User: The target is a bacteriocin immunity protein from Lactiplantibacillus.

Target sequence: MCNVKSEVQGIIQDLYQELAPTAANQEIRAALLKAHQQLKQAPQLDHALIKRLTNDVTYNIFTKQLRLTPTENLLVSELLSVSHRLSA

Starting nanobody, numbered sequentially along the chain: EVQLVESGGGLVKPGGSLRLSCAASGFTFSTYAMAWFRQAPGKEREFVSAILYSGDTQYADSVKGRFTISRDNAKNSLYLQMNSLRAEDTAVYYCAALDLYSADPNIIYWGQGTLVTVSS

Modelled complex:
């Protein structure tokens, strides 16, 4: 539980730092920041928050047709892996 | 190699229904987020719908309530049920796949498209 929350927080922080502050990345960066703030406020890991974040990230990758760097792609894939584990 | 082949397009009258299929091969289907896009003549390709590996779905506002996306992981297939079709739904419809588990730069794979024409 604590290990998974810390894992997610680290992924969110790293991905936010890797994504350049461009117009194309703006919505993903905003979603990451919002998720970061909500996780800090929550007494327990909110599985629904992580699911919403992964949905938002995936939606923006498709709708903006983004090409992620290898580092960014790895971080997104790690986030989805955690989200999948939480949904199991 | 990744292959996506769309089918099910055709001519239909306004108010009609069509079901599009996308047959996928060359990858582990269940690890990809899948989507439908469309492109009308003279317009940019636009998002229609997506389904995540978790089963969660997303829709463009213009198609909510009329279109339903689904996937069958056992058949490696993606579907789009289109109801209450309108003239503005006329477009070439594309199946798209995004590999979010790879360490490689993400690539959206595209099919060749299937034409949907909604006309009286």
């Amino acid at each position: 539980m604590c290990n998974v929350k810390s894992e997610v927080q680290g992924i969110i922080q790293d991905l936010y730092q890797e994504l350049a502050p461009t117009a194309a990345n703006q919505e993903i960066r905003a979603a990451l920041l919002k998720a970061h703030q909500q996780l800090k406020q929550a007494p327990q890991l909110d599985h629904a928050l992580i699911k919403r974040l992964t949905n938002d990230v995936t939606y923006n990758i498709f709708t903006k047709q983004l090409r992620l760097t290898p580092t960014e792609n790895l971080l997104v894939s790690e986030l989805l892996s955690v989200s999948h584990r939480l949904s199991a | 190699e990744v292959q996506l082949v769309e089918s099910g397009g055709g001519l239909v009258k306004p108010g009609g229904s069509l079901r599009l299929s996308c047959a996928a091969s060359g990858f582990t289907f269940s690890t990809y987020a899948m989507a439908w896009f469309r492109q009308a003549p003279g317009k940019e390709r636009e998002f229609v719908s997506a389904i995540l590996y978790s089963g969660d779905t997303q829709y463009a506002d213009s198609v909510k309530g009329r279109f339903t996306i689904s996937r069958d992981n056992a058949k490696n297939s993606l579907y789009l049920q289109m109801n209450s079709l309108r003239a503005e739904d006329t477009a070439v419809y594309y199946c798209a796949a995004l590999d979010l588990y790879s360490a490689d730069p993400n690539i959206i794979y595209w099919g060749q498209g299937t034409l949907v024409t909604v006309s009286s």

All structures and outcomes here are computed, not measured.

The first variant has leucine in place of Asp56 and serine in place of Asp104. Asp56 forms a salt bridge with target Lys51 and a hydrogen bond to target Asn55, while the Asp104 backbone bonds to target Asn73. Which way does predicted affinity shift?

Expert: Downward; predicted affinity drops. No reliable pose emerges. Leucine can form neither of Asp56's polar bonds, a plausible cause, though the two replacements are not separated.

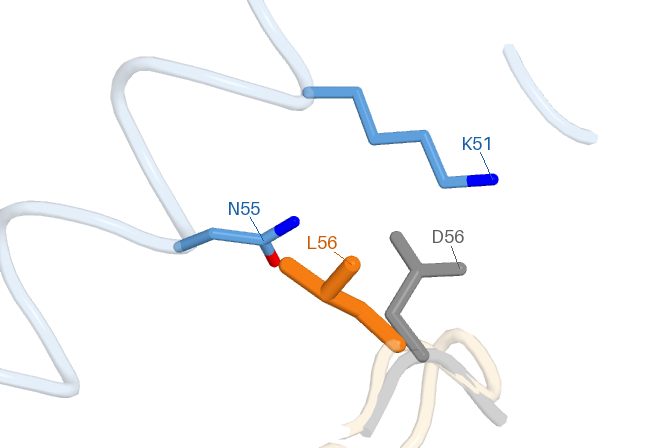
Leucine (orange) in place of Asp56 (gray), overlaid on the parent's pose beside target Lys51 and Asn55 (blue). The close-ups each come from a single predicted structure, whose polar contacts are dashed; the text goes by what most predictions agree on, which may be fewer bonds.

User: Is the nanobody predicted to bind better with serine in place of Leu100 and tyrosine in place of Asn106? In CDR3, Leu100 rests on target Val76 and Leu80, and Asn106 bonds to the target backbone at Leu66 and Leu68.

Expert: No, it is predicted to bind worse, and its placement is uncertain. Serine offers less hydrophobic surface and tyrosine may not reproduce the amide's bonds; either could matter.

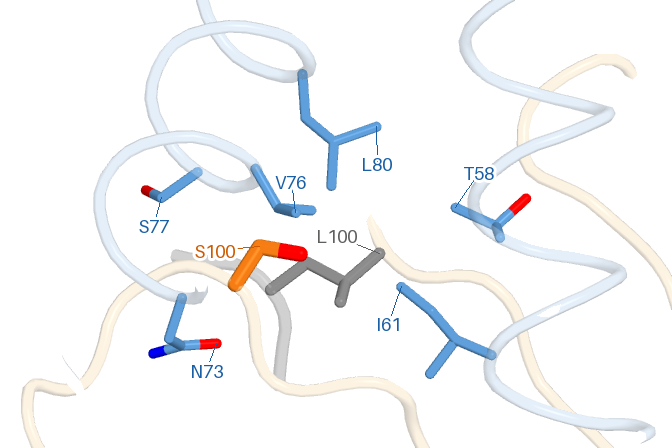
Serine in place of Leu100, near target Val76 and Leu80.

User: Does tyrosine alone in place of Leu100, against target Val76 and Leu80, tighten or loosen the modelled complex?

Expert: It loosens the modelled complex. With no dependable pose, I can only infer that this helical patch suits leucine better than a large ring.

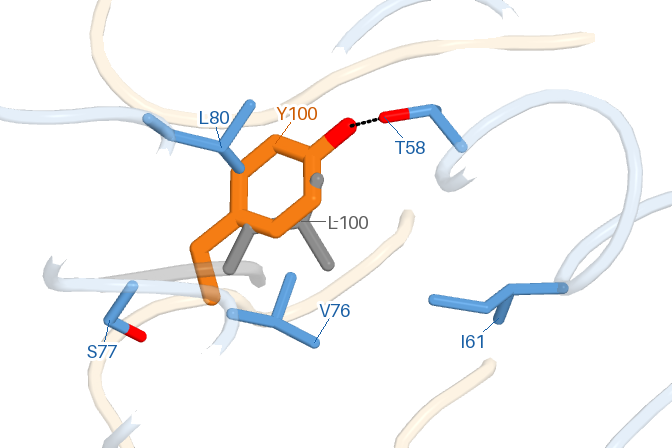
Tyrosine in place of Leu100, near target Ile61, Val76 and Leu80.

User: Is the target predicted to be bound less tightly with threonines in place of Tyr53 and Asp56? These CDR2 residues contact target Leu80 and the target's Lys51 and Asn55, respectively.

Expert: Yes, less tightly, by prediction. The new contacts are unresolved, but losing the charge opposite target Lys51 is a reasonable suspect.

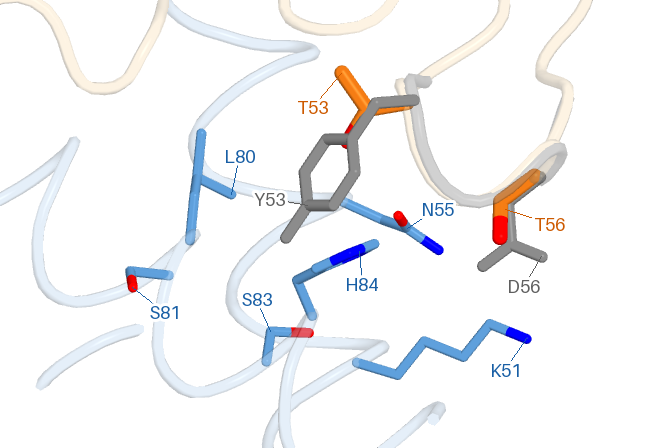
Threonines in place of Tyr53 and Asp56, overlaid on the parent's pose near target Lys51, Asn55 and Leu80.

User: Explain briefly how computed binding changes with asparagine in place of Asp56, the partner of target Lys51, and histidine in place of Leu100, which meets target Val76 and Leu80.

Expert: The pair erodes predicted binding and leaves no trustworthy pose. Asparagine keeps aspartate's shape without its charge, and histidine brings polarity to a hydrophobic patch. Both could contribute.

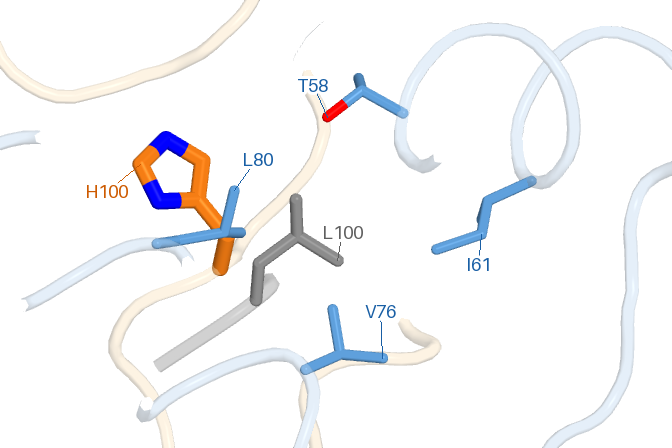
Histidine in place of Leu100, near target Val76 and Leu80.

User: What is your best estimate for asparagine in place of Ile107 and phenylalanine in place of Ile108? Ile107 has no lasting target contact; Ile108 lies against target Phe62 and Gln65.

Expert: Binding strengthens, by this estimate, and the variant becomes the parent sequence. Asn107 hydrogen-bonds to target Asn73 and to the target loop's backbone at Leu66 and Leu68, while Phe108 covers target Ile61, Phe62 and Gln65. Framework Phe37 and Arg45 also reach target Gln65, although Asp104 loses its bond. An amide suits exposed backbone and a ring suits the hydrophobic surface, so either replacement may be responsible.

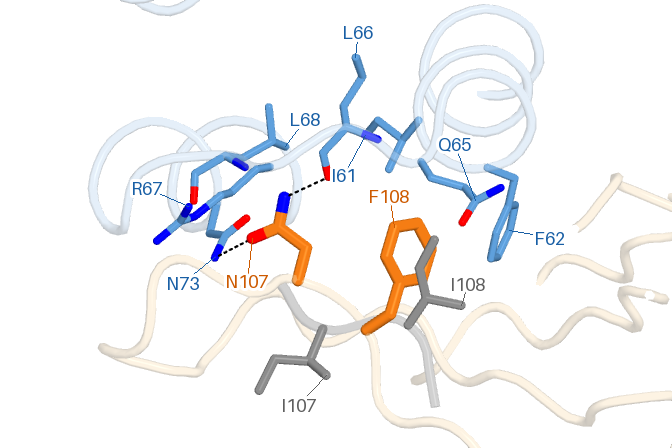
Asparagine and phenylalanine in place of Ile107 and Ile108, near target Phe62, Leu66, Leu68 and Asn73.

User: Predict how affinity shifts with histidines in place of Asp99, which grazes target Asn73, and Phe108, which covers target Ile61, Phe62 and Gln65.

Expert: Downward; affinity is expected to drop. The pose is unsettled. Histidine may be too polar to substitute for Phe108, though the change at 99 could also hurt.

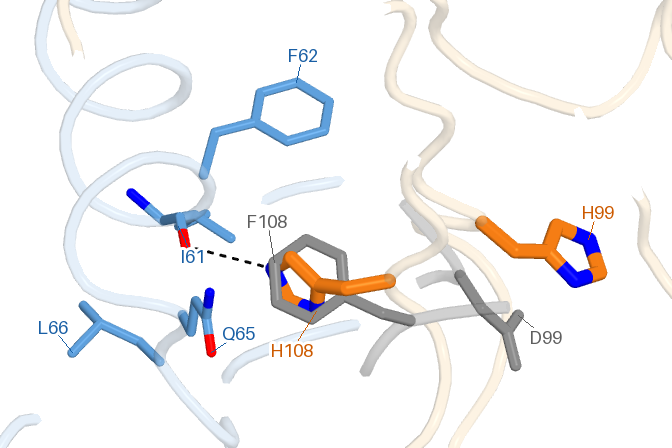
Histidines in place of Asp99 and Phe108, with target Ile61, Phe62 and Gln65.

User: Is predicted binding better with aspartate in place of Asn106, which now only brushes target Arg67?

Expert: Yes, better in the prediction, and the replacement is kept. Asp106 also only brushes that arginine, but their opposite charges may attract. Elsewhere, binder Gln58 gains a hydrogen bond to target Thr58, while binder Ala33 and Leu52 lose some packing.

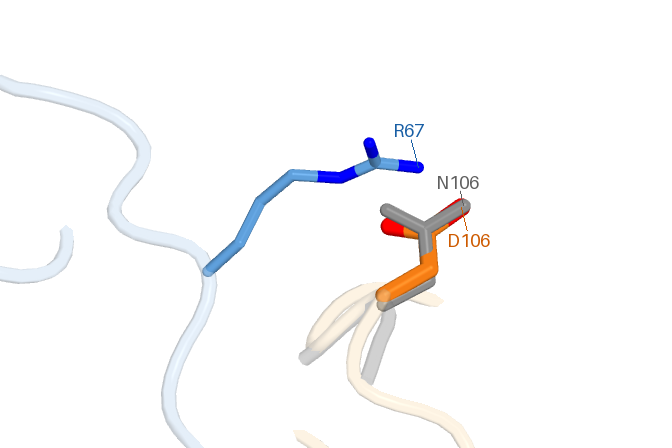
Aspartate in place of Asn106, beside target Arg67.

User: Is proline in place of Asn107 expected to tighten or loosen the complex? Asn107 bonds to the target's Leu66 backbone and Asn73, and leans on its Arg67 and Leu68.

Expert: It loosens the modelled complex. Proline makes only glancing contacts and has no side-chain amide, which probably explains the loss. A new backbone bond between binder Pro105 and target Leu68 does not compensate.

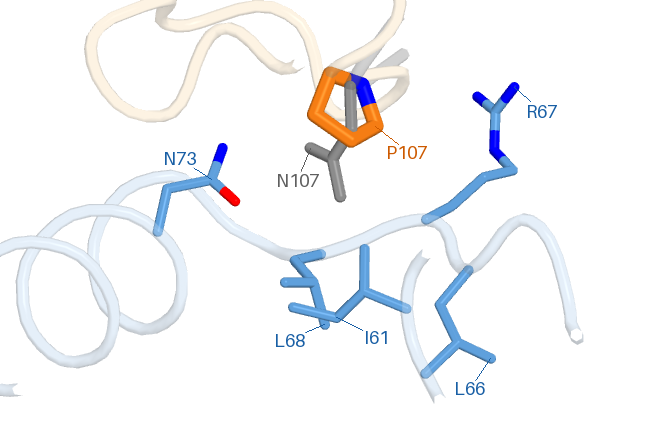
Proline in place of Asn107, near target Leu66, Arg67 and Asn73.

User: Is the target expected to be held less tightly with serine in place of Ala33, a CDR1 residue at the edge of target Phe62?

Expert: No, more tightly in the model, so Ser33 joins the parent sequence. It still hardly reaches target Phe62, although binder Leu52 now settles against that ring. The contacts offer no clear explanation.

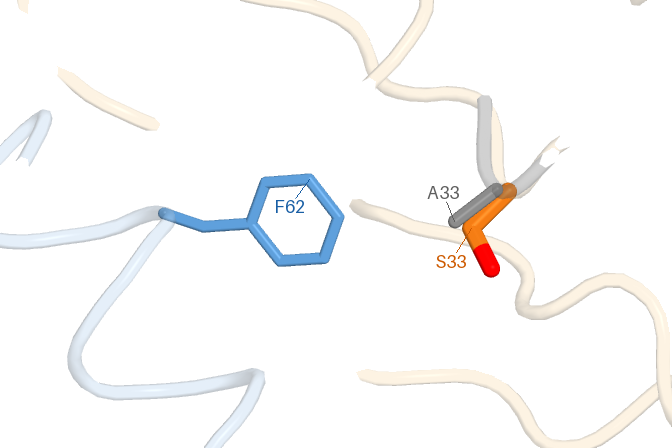
Serine in place of Ala33, beside target Phe62.

User: How does lysine in place of Tyr53 change modelled binding? The tyrosine lies on target Leu80 and His84 and bonds to the backbone of target Ser81.

Expert: It leaves predicted binding about as is, and Tyr53 stays. Lysine still meets target Leu80 and hydrogen-bonds to target Ser81, suggesting that its long chain and polar tip are an adequate substitute.

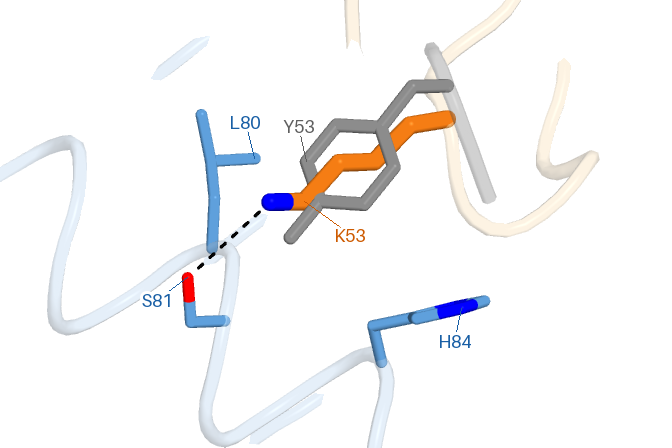
Lysine in place of Tyr53, near target Leu80, Ser81 and His84.

User: Would tyrosine in place of Phe108, which sits against target Phe62 and Gln65, strengthen, weaken or preserve predicted binding?

Expert: It weakens it greatly, by this estimate. Tyr108 keeps target Phe62 and bonds to the backbone of target Ile61, but leaves target Gln65, and binder Leu52 slips off target Phe62. Accommodating the hydroxyl may cost more in packing and lost hydration than its bond repays.

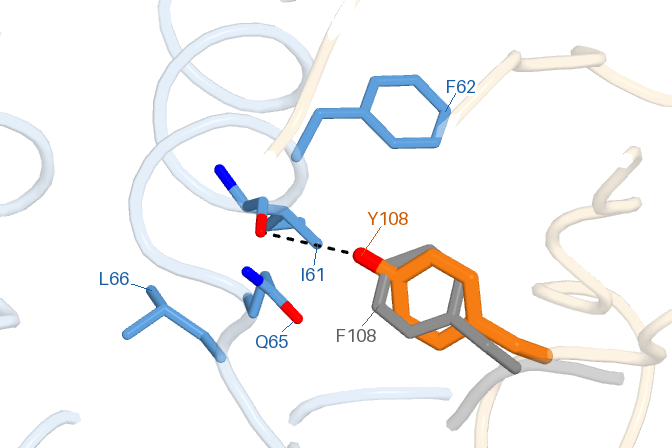
Tyrosine in place of Phe108, near target Ile61, Phe62 and Gln65.

User: Predict the shift with isoleucine in place of Thr31 and asparagines in place of Ser54 and Asp104. Only Ser54 has a steady contact, with target His84.

Expert: Upward; computed affinity rises, and all three carry forward. Asn54 keeps target His84 and adds a hydrogen bond to target Ser83, while Ile31 and Asn104 make no lasting contact. The amide's longer reach is a plausible reason, but its effect is not isolated.

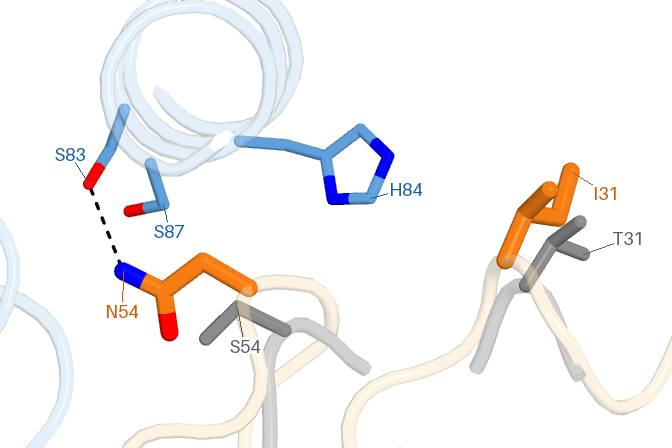
Asparagine in place of Ser54 and isoleucine in place of Thr31, with target Ser83 and His84.

User: Is the nanobody predicted to bind better with phenylalanine in place of Leu100, now nestled against target Asn73, Val76 and Ser77?

Expert: No, far worse by prediction. The ring reaches target Ile61 and Leu80 and keeps Asn73 and Val76, but leaves Ser77. As with tyrosine, the likely lesson is that shape matters more here than added surface.

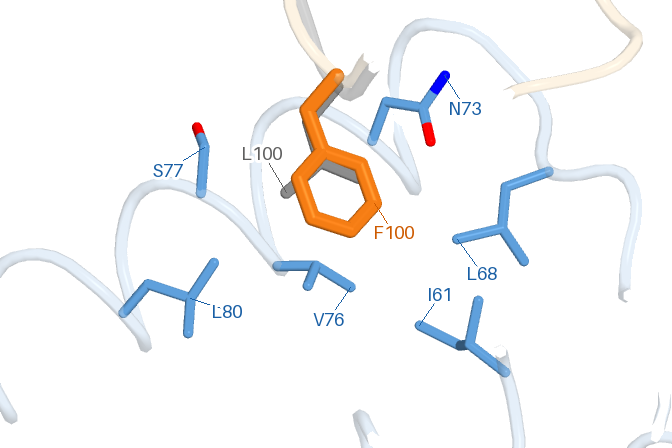
Phenylalanine in place of Leu100, near target Ile61, Asn73, Val76 and Leu80.

User: Take phenylalanine in place of Tyr53, threonine in place of Asn54 and lysine in place of Asn107. On the target, the old residues engage Leu80 and His84, Ser83 and His84, and Asn73 and the Leu68 backbone, respectively. Is the predicted complex tighter or looser?

Expert: The modelled complex loosens. Phe53 preserves the packing, but Thr54 loses the bond to target Ser83, and Lys107 keeps target Asn73 while losing the backbone bond. Those missing bonds may outweigh new contacts elsewhere in CDR3.

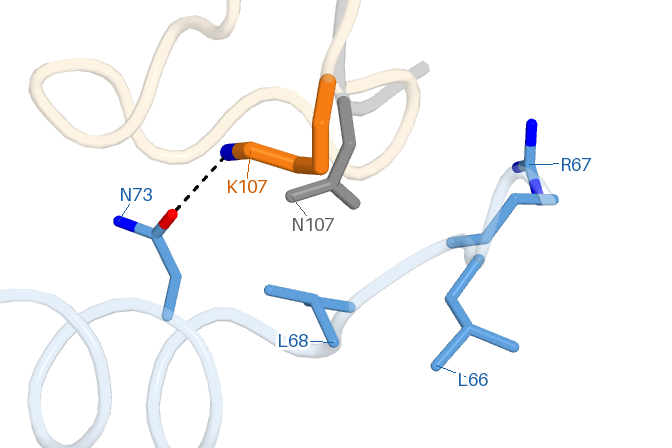
Lysine in place of Asn107, near target Leu68 and Asn73.

User: Will predicted binding be less tight with serine in place of Tyr53, which covers target Leu80 and His84, and asparagine in place of Asp99, which skims target Asn73?

Expert: No, about equally tight in the model, and the parent sequence stands. Both new residues touch the target only lightly, while binder Tyr101 gains contact with target Ser77. The ring at 53 appears dispensable.

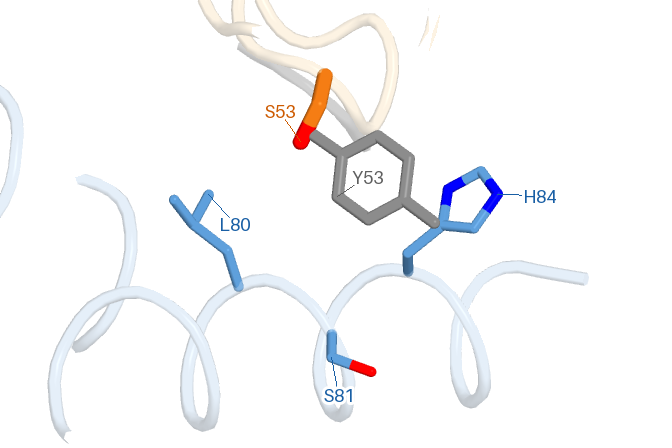
Serine in place of Tyr53, near target Leu80 and His84.

User: Explain how computed binding changes with methionine in place of Tyr101, which only just reaches target Ser77.

Expert: It sharply erodes predicted binding. Met101 has no stable target contact, and binder Asn54 loses its bond to target Ser83, though binder Tyr53 gains one to the backbone of target Leu80. The contacts hardly explain so large a loss; perhaps Tyr101 supports the shape of CDR3.

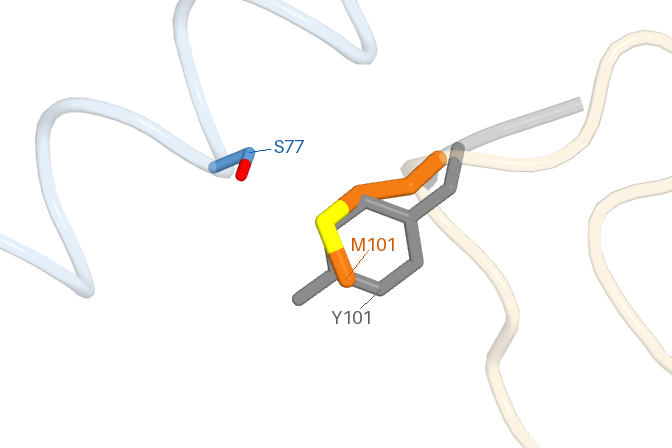
Methionine in place of Tyr101, near target Ser77.

User: What is your estimate for serine in place of Leu52, histidine in place of Asn54 and tyrosine in place of Asp106? Leu52 contacts target Thr58 and Phe62, Asn54 bonds to target Ser83, and Asp106 now forms a salt bridge with target Arg67.

Expert: Binding weakens greatly, by this estimate. Ser52 merely grazes target Asn55, His54 turns to target Lys51, and Tyr106 rests on target Arg67 without a complementary charge. Packing, hydrogen bonds and a salt bridge disappear together, so no single replacement can be blamed.

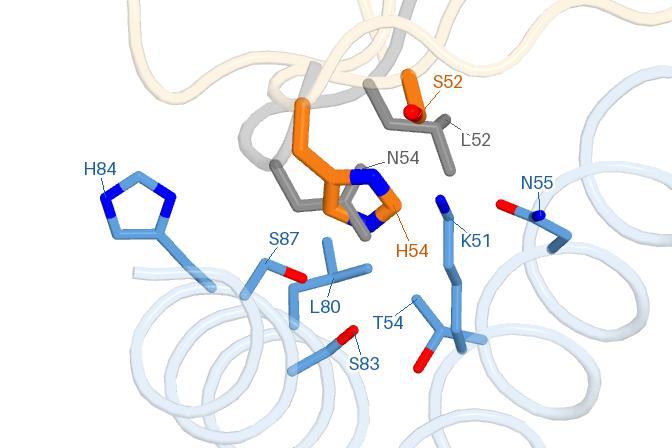
Serine in place of Leu52 and histidine in place of Asn54, with target Lys51, Asn55 and Ser83.

User: Which way does computed affinity move with threonine alone in place of Tyr53, against target Leu80 and His84?

Expert: Neither way; predicted affinity is about unchanged, and Tyr53 stays. Thr53 trades the packing for a bond from its backbone to target His84. This tolerance points to the loss of Asp56 in the earlier double-threonine variant, although that had a different parent sequence.

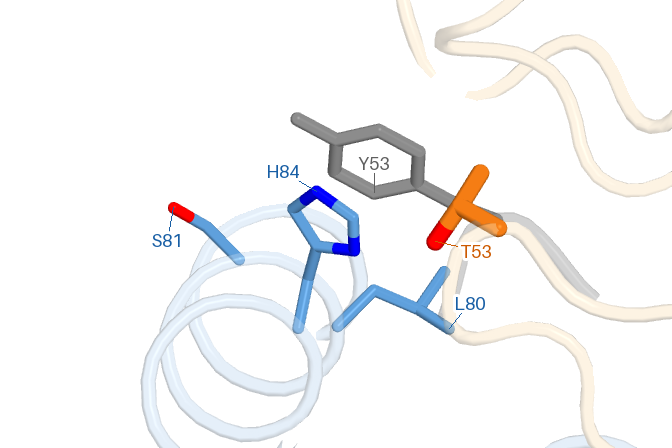
Threonine in place of Tyr53, near target Leu80 and His84.

User: Which design comes out best overall?

Expert: The one carrying Ile31, Ser33, Asn54, Asn104, Asp106, Asn107 and Phe108. It is predicted to bind far better than the start, with a confidently modelled interface.

Final sequence: EVQLVESGGGLVKPGGSLRLSCAASGFTFSIYSMAWFRQAPGKEREFVSAILYNGDTQYADSVKGRFTISRDNAKNSLYLQMNSLRAEDTAVYYCAALDLYSANPDNFYWGQGTLVTVSS

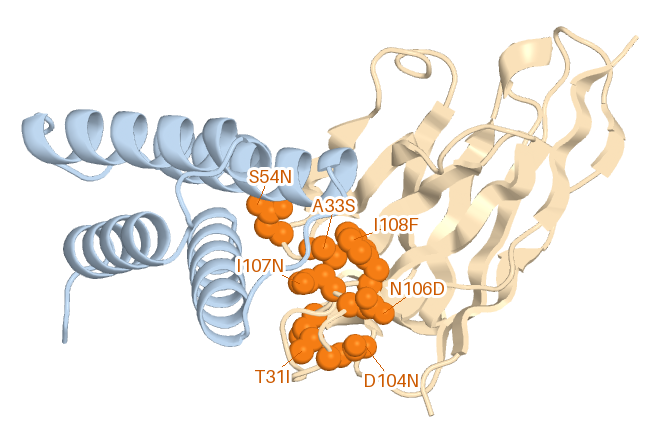
The final complex, with the target pale blue, the binder pale orange and the changed side chains as orange spheres.

User: What does this target want from a binder?

Expert: The predictions favor a hydrophobic enclosure for target Phe62, built from binder Ala35, Phe37, Phe47, Ala50, Leu52, Leu98 and Phe108. At 108 they prefer phenylalanine to tyrosine, and at 100 they prefer leucine against target Val76.

Around that core they favor matched polar groups. Binder Asp56 and Asp106 face target Lys51 and Arg67, Asn107 bonds to the target's loop backbone and Asn73, and Asn54 reaches target Ser83. Binder Arg45 and Gln58 add bonds to target Gln65 and Thr58. The evidence for positions 54 and 56 comes only from combined replacements.

They also favor Ser33 and Tyr101 in the binder despite little direct contact, whereas position 53 accepts quite different side chains. The changes to avoid, by these predictions, are aromatic rings at 100, polar rings at 108, proline at 107, methionine at 101, and removal of the charge at 56 or 106.